# Mutating a minibinder against a Chloroflexota N-acetyltransferase

The target is an N-acetyltransferase from a Chloroflexota bacterium.

Target sequence: MLPIEYPFVSSSELHLGANDSITRDESFFHQGDPIMAYELETRRALLRNITLDDAQEYYDQIWSQPDVMRYLPGGAPRVREQTETYINYFSNHWATHGFGLWGVVIKETSKFVGHCGIQIIQETQEIEVAYAFGKDYWGQGLGSETAHASLRFGFEELGLERIIAIAVPENMASRRIMEKNGMKYQGEKRMVGFDLSYYVLMRHEFVPNNEPYLLRKL

Starting minibinder: MTEQERLQAENQAVAKELVKLIEEAQAEGKSKGEIRDMLWDLLDDNPRKAPTVPAFAAYIYYL

All structures and changes in binding described here come from computation, not experiment.

## 1. Q4E

With Q4E, in the binder's first helix, the modelled interface is essentially unchanged. Q4 only grazes target F28, T96 and H97, and the glutamate finds no lasting partner. The binder moves, and its Y59 gains a hydrogen bond to the backbone of target E123, but to no net benefit. The starting design remains the template, the best design so far and the basis of the next variant.

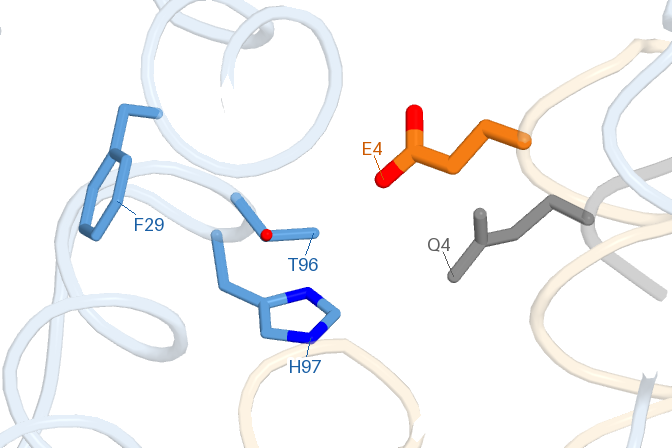
Q4E near target F29, T96 and H97, with the old side chain in gray, the new one in orange and target residues in blue. Throughout, dashed lines are the polar contacts of just the one model drawn; a bond that most other predictions lack is treated as absent in the text.

## 2. Y59L

Y59L, in the third helix, is predicted to strengthen binding. Both tyrosine and leucine rest against target V192, so the contact needs neither a ring nor a hydroxyl. The binder also repositions, forming hydrogen bonds from its Q4 to the backbone of target T96 and from its Q8 to target Q125. The smaller aliphatic side chain may let it settle more comfortably against the valine. This variant becomes the template.

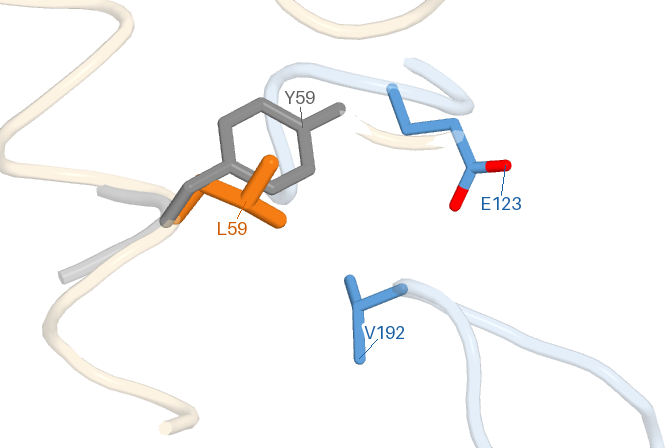
Y59L with target E123 and V192.

## 3. A58N

The neighboring mutation A58N is computed to be favorable. Alanine simply touches target Y89 and Q122. Asparagine hydrogen-bonds to Y89 and to the backbone of I120 and Q122, while lying against I121 and Q122.

A short amide can both donate and accept hydrogen bonds, which suits a stretch of target with accessible backbone groups. These bonds probably outweigh the contacts lost as the binder shifts, between its Q8 and target Q125 and between its P54 and target Y89. N58 is carried forward.

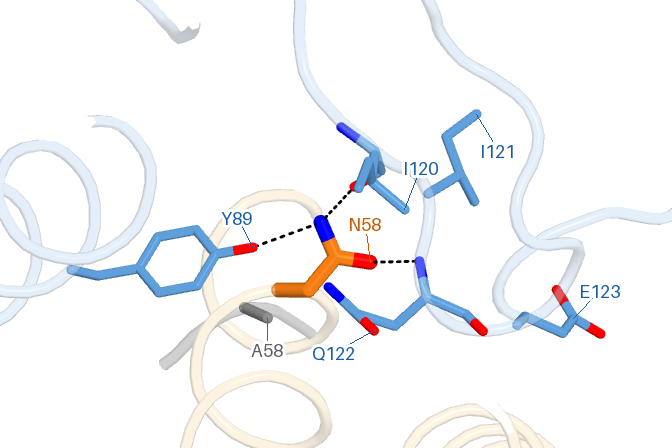
A58N among target Y89, I120, I121, Q122 and E123.

## 4. Q12R

Q12R, in the first helix, is expected to reduce affinity. Glutamine hydrogen-bonds to the backbone of target E123 and fits against E123 and Q125. In a shifted pose, arginine preserves the hydrogen bond and the Q125 contact, but leans on T124 in place of E123. It forms no salt bridge despite the nearby glutamate, so it may give up a snug fit without any return on its charge. The template keeps Q12.

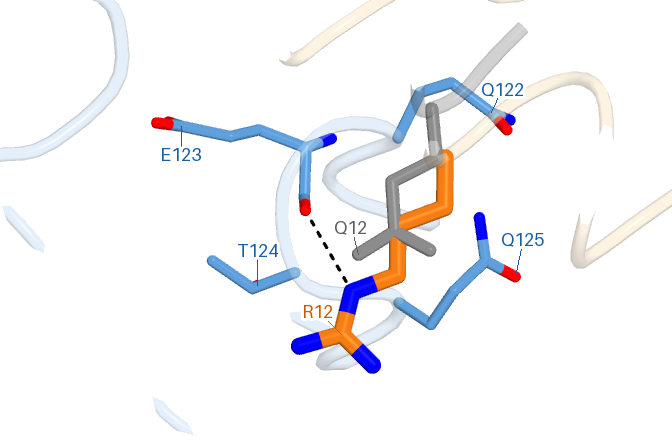
Q12R beside target Q122, E123, T124 and Q125.

## 5. K16R

One helical turn along, K16R is computed to be neutral. Lysine makes only glancing contact with target E123, whereas arginine hydrogen-bonds to its backbone as the binder adjusts. An added hydrogen bond need not help, perhaps because ordering a long side chain and displacing water cost about as much as the bond returns. K16 stays.

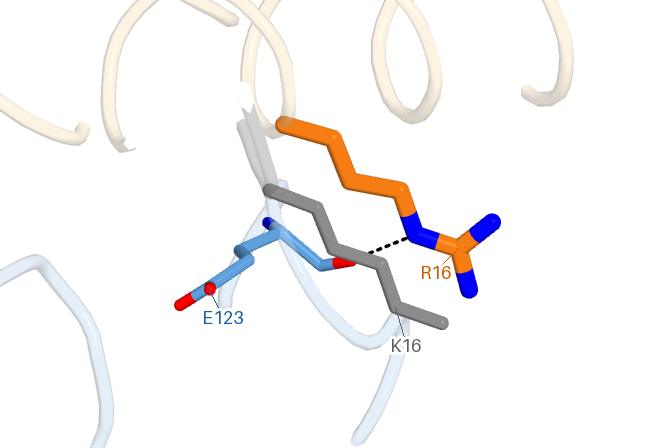
K16R next to target E123.

## 6. K49E/Y62V

The modelled interface deteriorates sharply with K49E/Y62V. In the third helix, Y62 contacts target P73, E128, I166 and V192 and hydrogen-bonds to E128. Valine retains P73, V192 and a backbone-to-backbone hydrogen bond with target G74, but no longer reaches E128 or I166. The binder moves, its N58 losing target I121 and its L63 meeting G74.

In the loop before that helix, K49 merely brushes target S11, and glutamate has no stable contact. Losing the tyrosine is therefore the likelier cause, although the charge reversal could contribute. Both mutations are discarded.

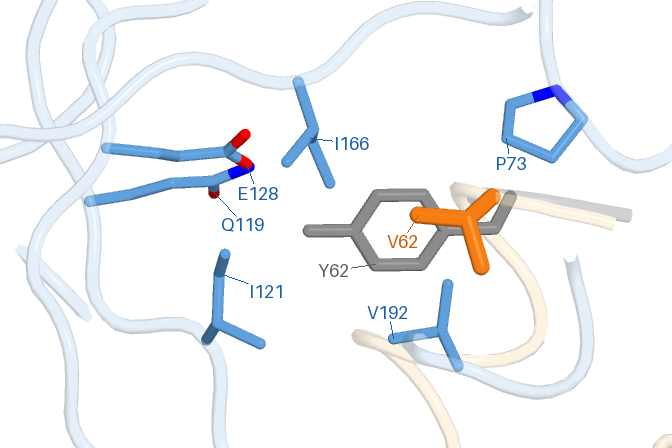
Y62V with target P73, Q119, I121, E128, I166 and V192.

## 7. L59Y/L63Y

L59Y/L63Y is far inferior by the score. Position 59 returns to tyrosine and still touches target V192. At the binder's C terminus, Y63 keeps leucine's contact with target F194 and its backbone hydrogen bond to R78, and adds a hydrogen bond to the backbone of V192.

However, the binder is displaced, and its V19 loses target V192 while its Y62 loses close contact with E128. Two extra rings may crowd this region. Since the variant also undoes the favorable Y59L, the damage cannot be assigned to L63Y alone. The template keeps both leucines.

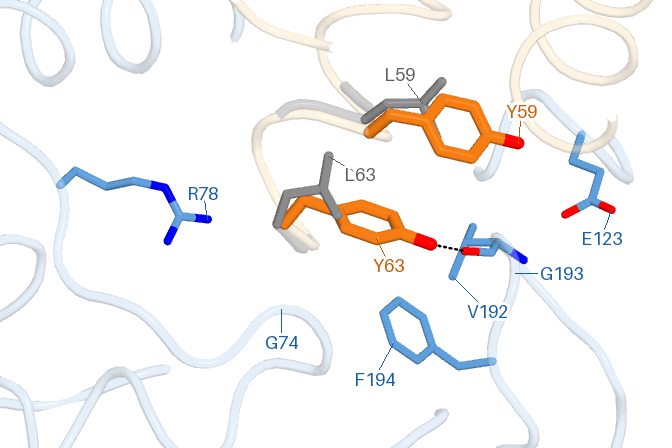
L63Y and L59Y with target G74, R78, E123, V192, G193 and F194.

## 8. Q12I/Y62H

Q12I/Y62H is predicted to weaken binding greatly. Isoleucine still touches target Q125, but loses glutamine's contact and hydrogen bond with E123. Histidine maintains the hydrogen bonds to target E128 and G74 and stays against E128 and V192, yet its smaller ring leaves P73 and I166.

Among other rearrangements, binder I60 and L63 lose their backbone hydrogen bonds to target R78. Either mutation could be responsible, but both replacements of Y62 forfeit I166, suggesting that the tyrosine's nonpolar reach matters. Neither mutation is kept.

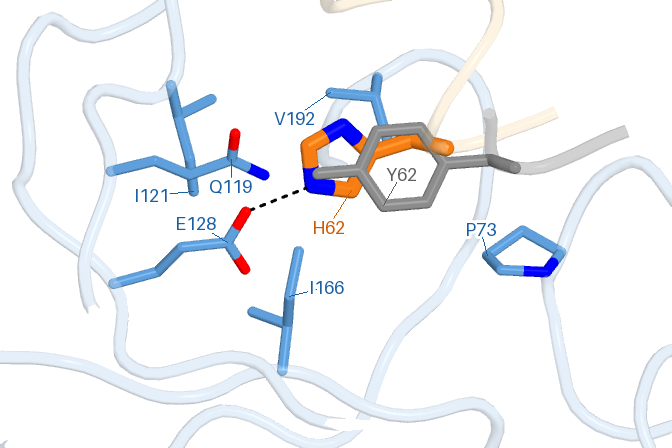
Y62H with target P73, Q119, I121, E128, I166 and V192.

## 9. Y61N

Y61N, in the third helix, is computed to be strongly unfavorable. Tyrosine nestles against target W63, F90 and H115 and hydrogen-bonds to H115. Asparagine touches only target Y86, and in the altered pose binder N58 loses target I121.

The amide that suits position 58 appears too short and polar for this aromatic pocket, where tyrosine supplies both a broad ring and a hydrogen-bonding tip. As a single mutation, this is direct evidence of the importance of Y61 in the model, and the template retains it.

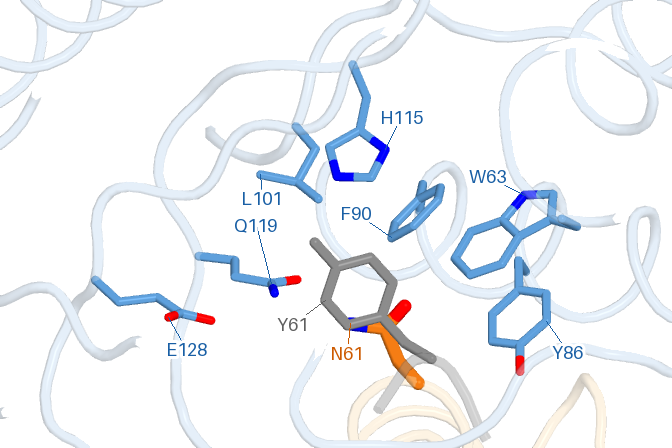
Y61N among target W63, Y86, F90, L101, H115, Q119 and E128.

## 10. K49Y/T52Y

The modelled interface improves with K49Y/T52Y, both in the loop between the second and third helices. The original residues contribute little beyond K49's faint contact with target S11. Now Y49 hydrogen-bonds to the backbone of target P7 and Y52 lies against target Y6, so the loop engages the target's N-terminal segment.

The binder also resettles. Its A57 and Y61 gain backbone hydrogen bonds to target Y86, and Y61 presses against that residue. In exchange, binder K32 and L63 lose hydrogen bonds to target P73 and R78, respectively, and W40 leaves target Q82. The gain could come from either tyrosine or from the new pose. Both enter the template.

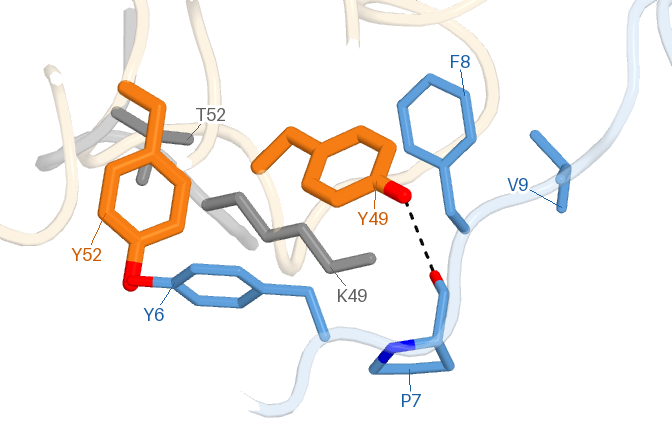
K49Y and T52Y near target Y6, P7, F8 and V9, with the old binder laid onto the new pose.

## 11. L63A

Trimming the last residue with L63A is expected to reduce affinity. Alanine still touches target F194, but a methyl group presumably covers less of the ring than leucine does. As the binder moves, its A57 loses the hydrogen bond to target Y86 and its Y61 loses F90. New contacts from binder Q8, W40 and Y61 to target Q125, Q82 and H115, respectively, apparently do not compensate. L63 stays.

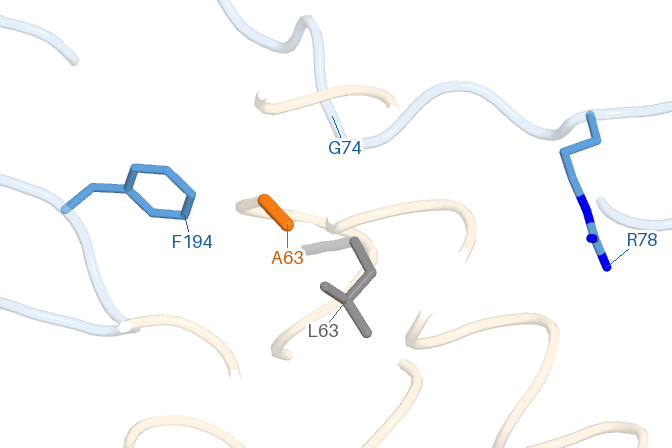
L63A with target G74, R78 and F194.

## 12. V14I/E17V

V14I/E17V, in the first helix, leaves predicted affinity about where it was. Neither valine nor isoleucine at binder position 14 has a persistent partner, and E17V removes a contact with target F8. Binder A50 picks up target F28, while A57 loses its hydrogen bond to target Y86. Added hydrophobicity seems to offer little where it does not meet the target, and the template is unchanged.

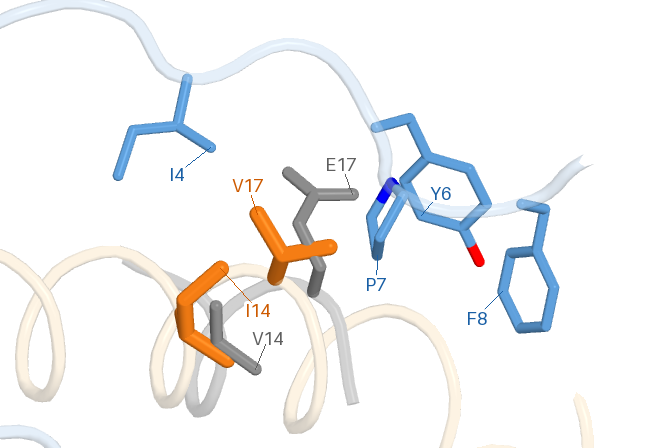
E17V and V14I near target I4, Y6, P7 and F8.

## 13. W40Y

W40Y, in the second helix, is about level with the template by the score. Tryptophan rests on target R24 and T85, while tyrosine only skims Q82 and T85 in a shifted pose. The contacts do not explain why this costs so little, though the large ring may be less important than it looks. W40 is retained.

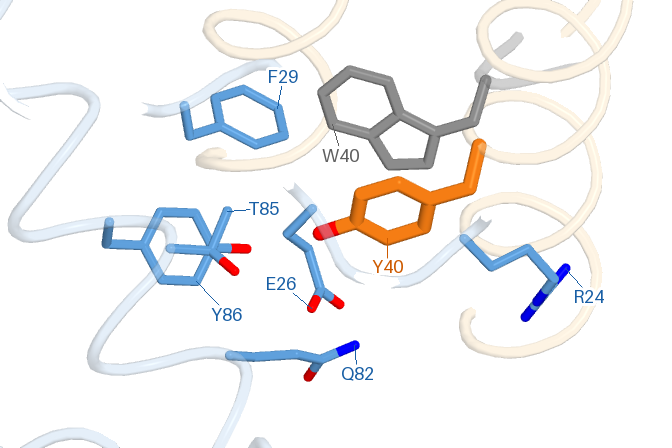
W40Y with target R24, E26, F29, Q82, T85 and Y86.

## 14. Y49F/A57V

Y49F/A57V makes no appreciable difference to the modelled interface. Removing the hydroxyl at loop position 49 exchanges the hydrogen bond to target P7 for contact with F8. In the third helix, V57 stays against target Y89 but lacks alanine's backbone hydrogen bond to Y86. Binder Y61 also loses its hold on Y86, and N58 leaves target I121.

The new aromatic contact may offset these losses, or the lost interactions may be minor. The template keeps Y49 and A57.

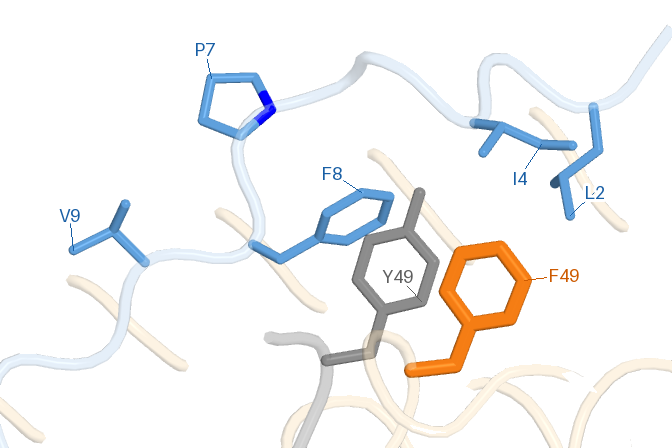
Y49F beside target L2, I4, P7, F8 and V9.

## 15. Q8A/L42I

Q8A/L42I is predicted to strengthen binding. In the first helix, Q8 is only loosely in touch with target H97 and Q125, whereas A8 hydrogen-bonds to Q125 through its backbone. Alanine favors helices and may give Q125 room to approach. In the second helix, leucine contacts target V9 and L14, and isoleucine keeps only L14, which does not itself explain a gain. The two effects cannot be separated, and both mutations are kept.

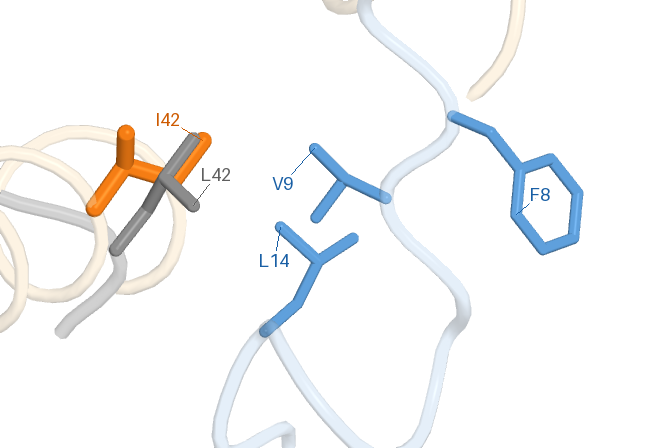
L42I with target F8, V9 and L14.

## The final design

The last variant is the best overall, carrying Q8A, L42I, K49Y, T52Y, A58N and Y59L. It is far superior to the starting design by the score, and its interface is predicted with confidence.

Final sequence: MTEQERLAAENQAVAKELVKLIEEAQAEGKSKGEIRDMLWDILDDNPRYAPYVPAFANLIYYL

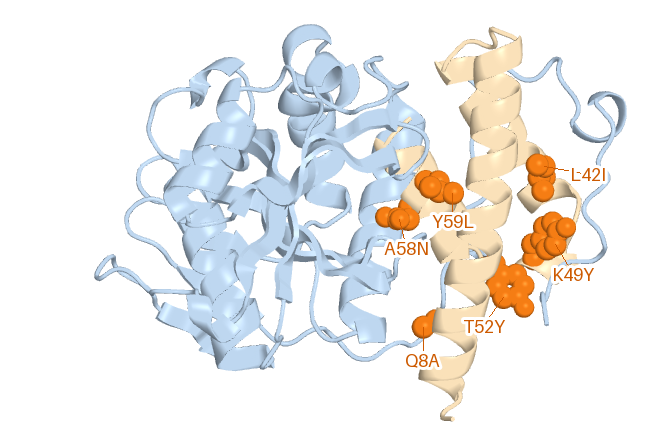
The final complex, with the target in pale blue, the binder in pale orange and side chains that differ from the start as orange spheres.

## What this target wants from a binder

The predictions favor an interface built around the binder's C-terminal residues. Position 61 suits a tyrosine that fills the pocket of target W63, Y86 and F90 and hydrogen-bonds to H115. Position 62 appears to need another, spanning target P73, I166 and V192 while bonding to E128, although it was only changed alongside other mutations. Leucine is favored at 59, against target V192, and at 63, against F194. At 58, asparagine supplies hydrogen bonds to the backbone of target I120 and Q122.

In the first helix, the predictions favor glutamine at 12 against target E123. Alanine at 8 with isoleucine at 42 helps as a pair, as do tyrosines at 49 and 52, although neither tyrosine shows a steady contact in the final model. That model also has salt bridges from binder E23 to target R190 and from binder D37 and D41 to target R24, none tested by mutation.

Binder positions 4, 14, 16, 17, 40 and 57 tolerate the substitutions tried. The predictions argue against smaller side chains at 61, 62 or 63, arginine at 12, and tyrosines at 59 and 63 together. They also caution against valuing a new hydrogen bond without checking which existing contacts it costs.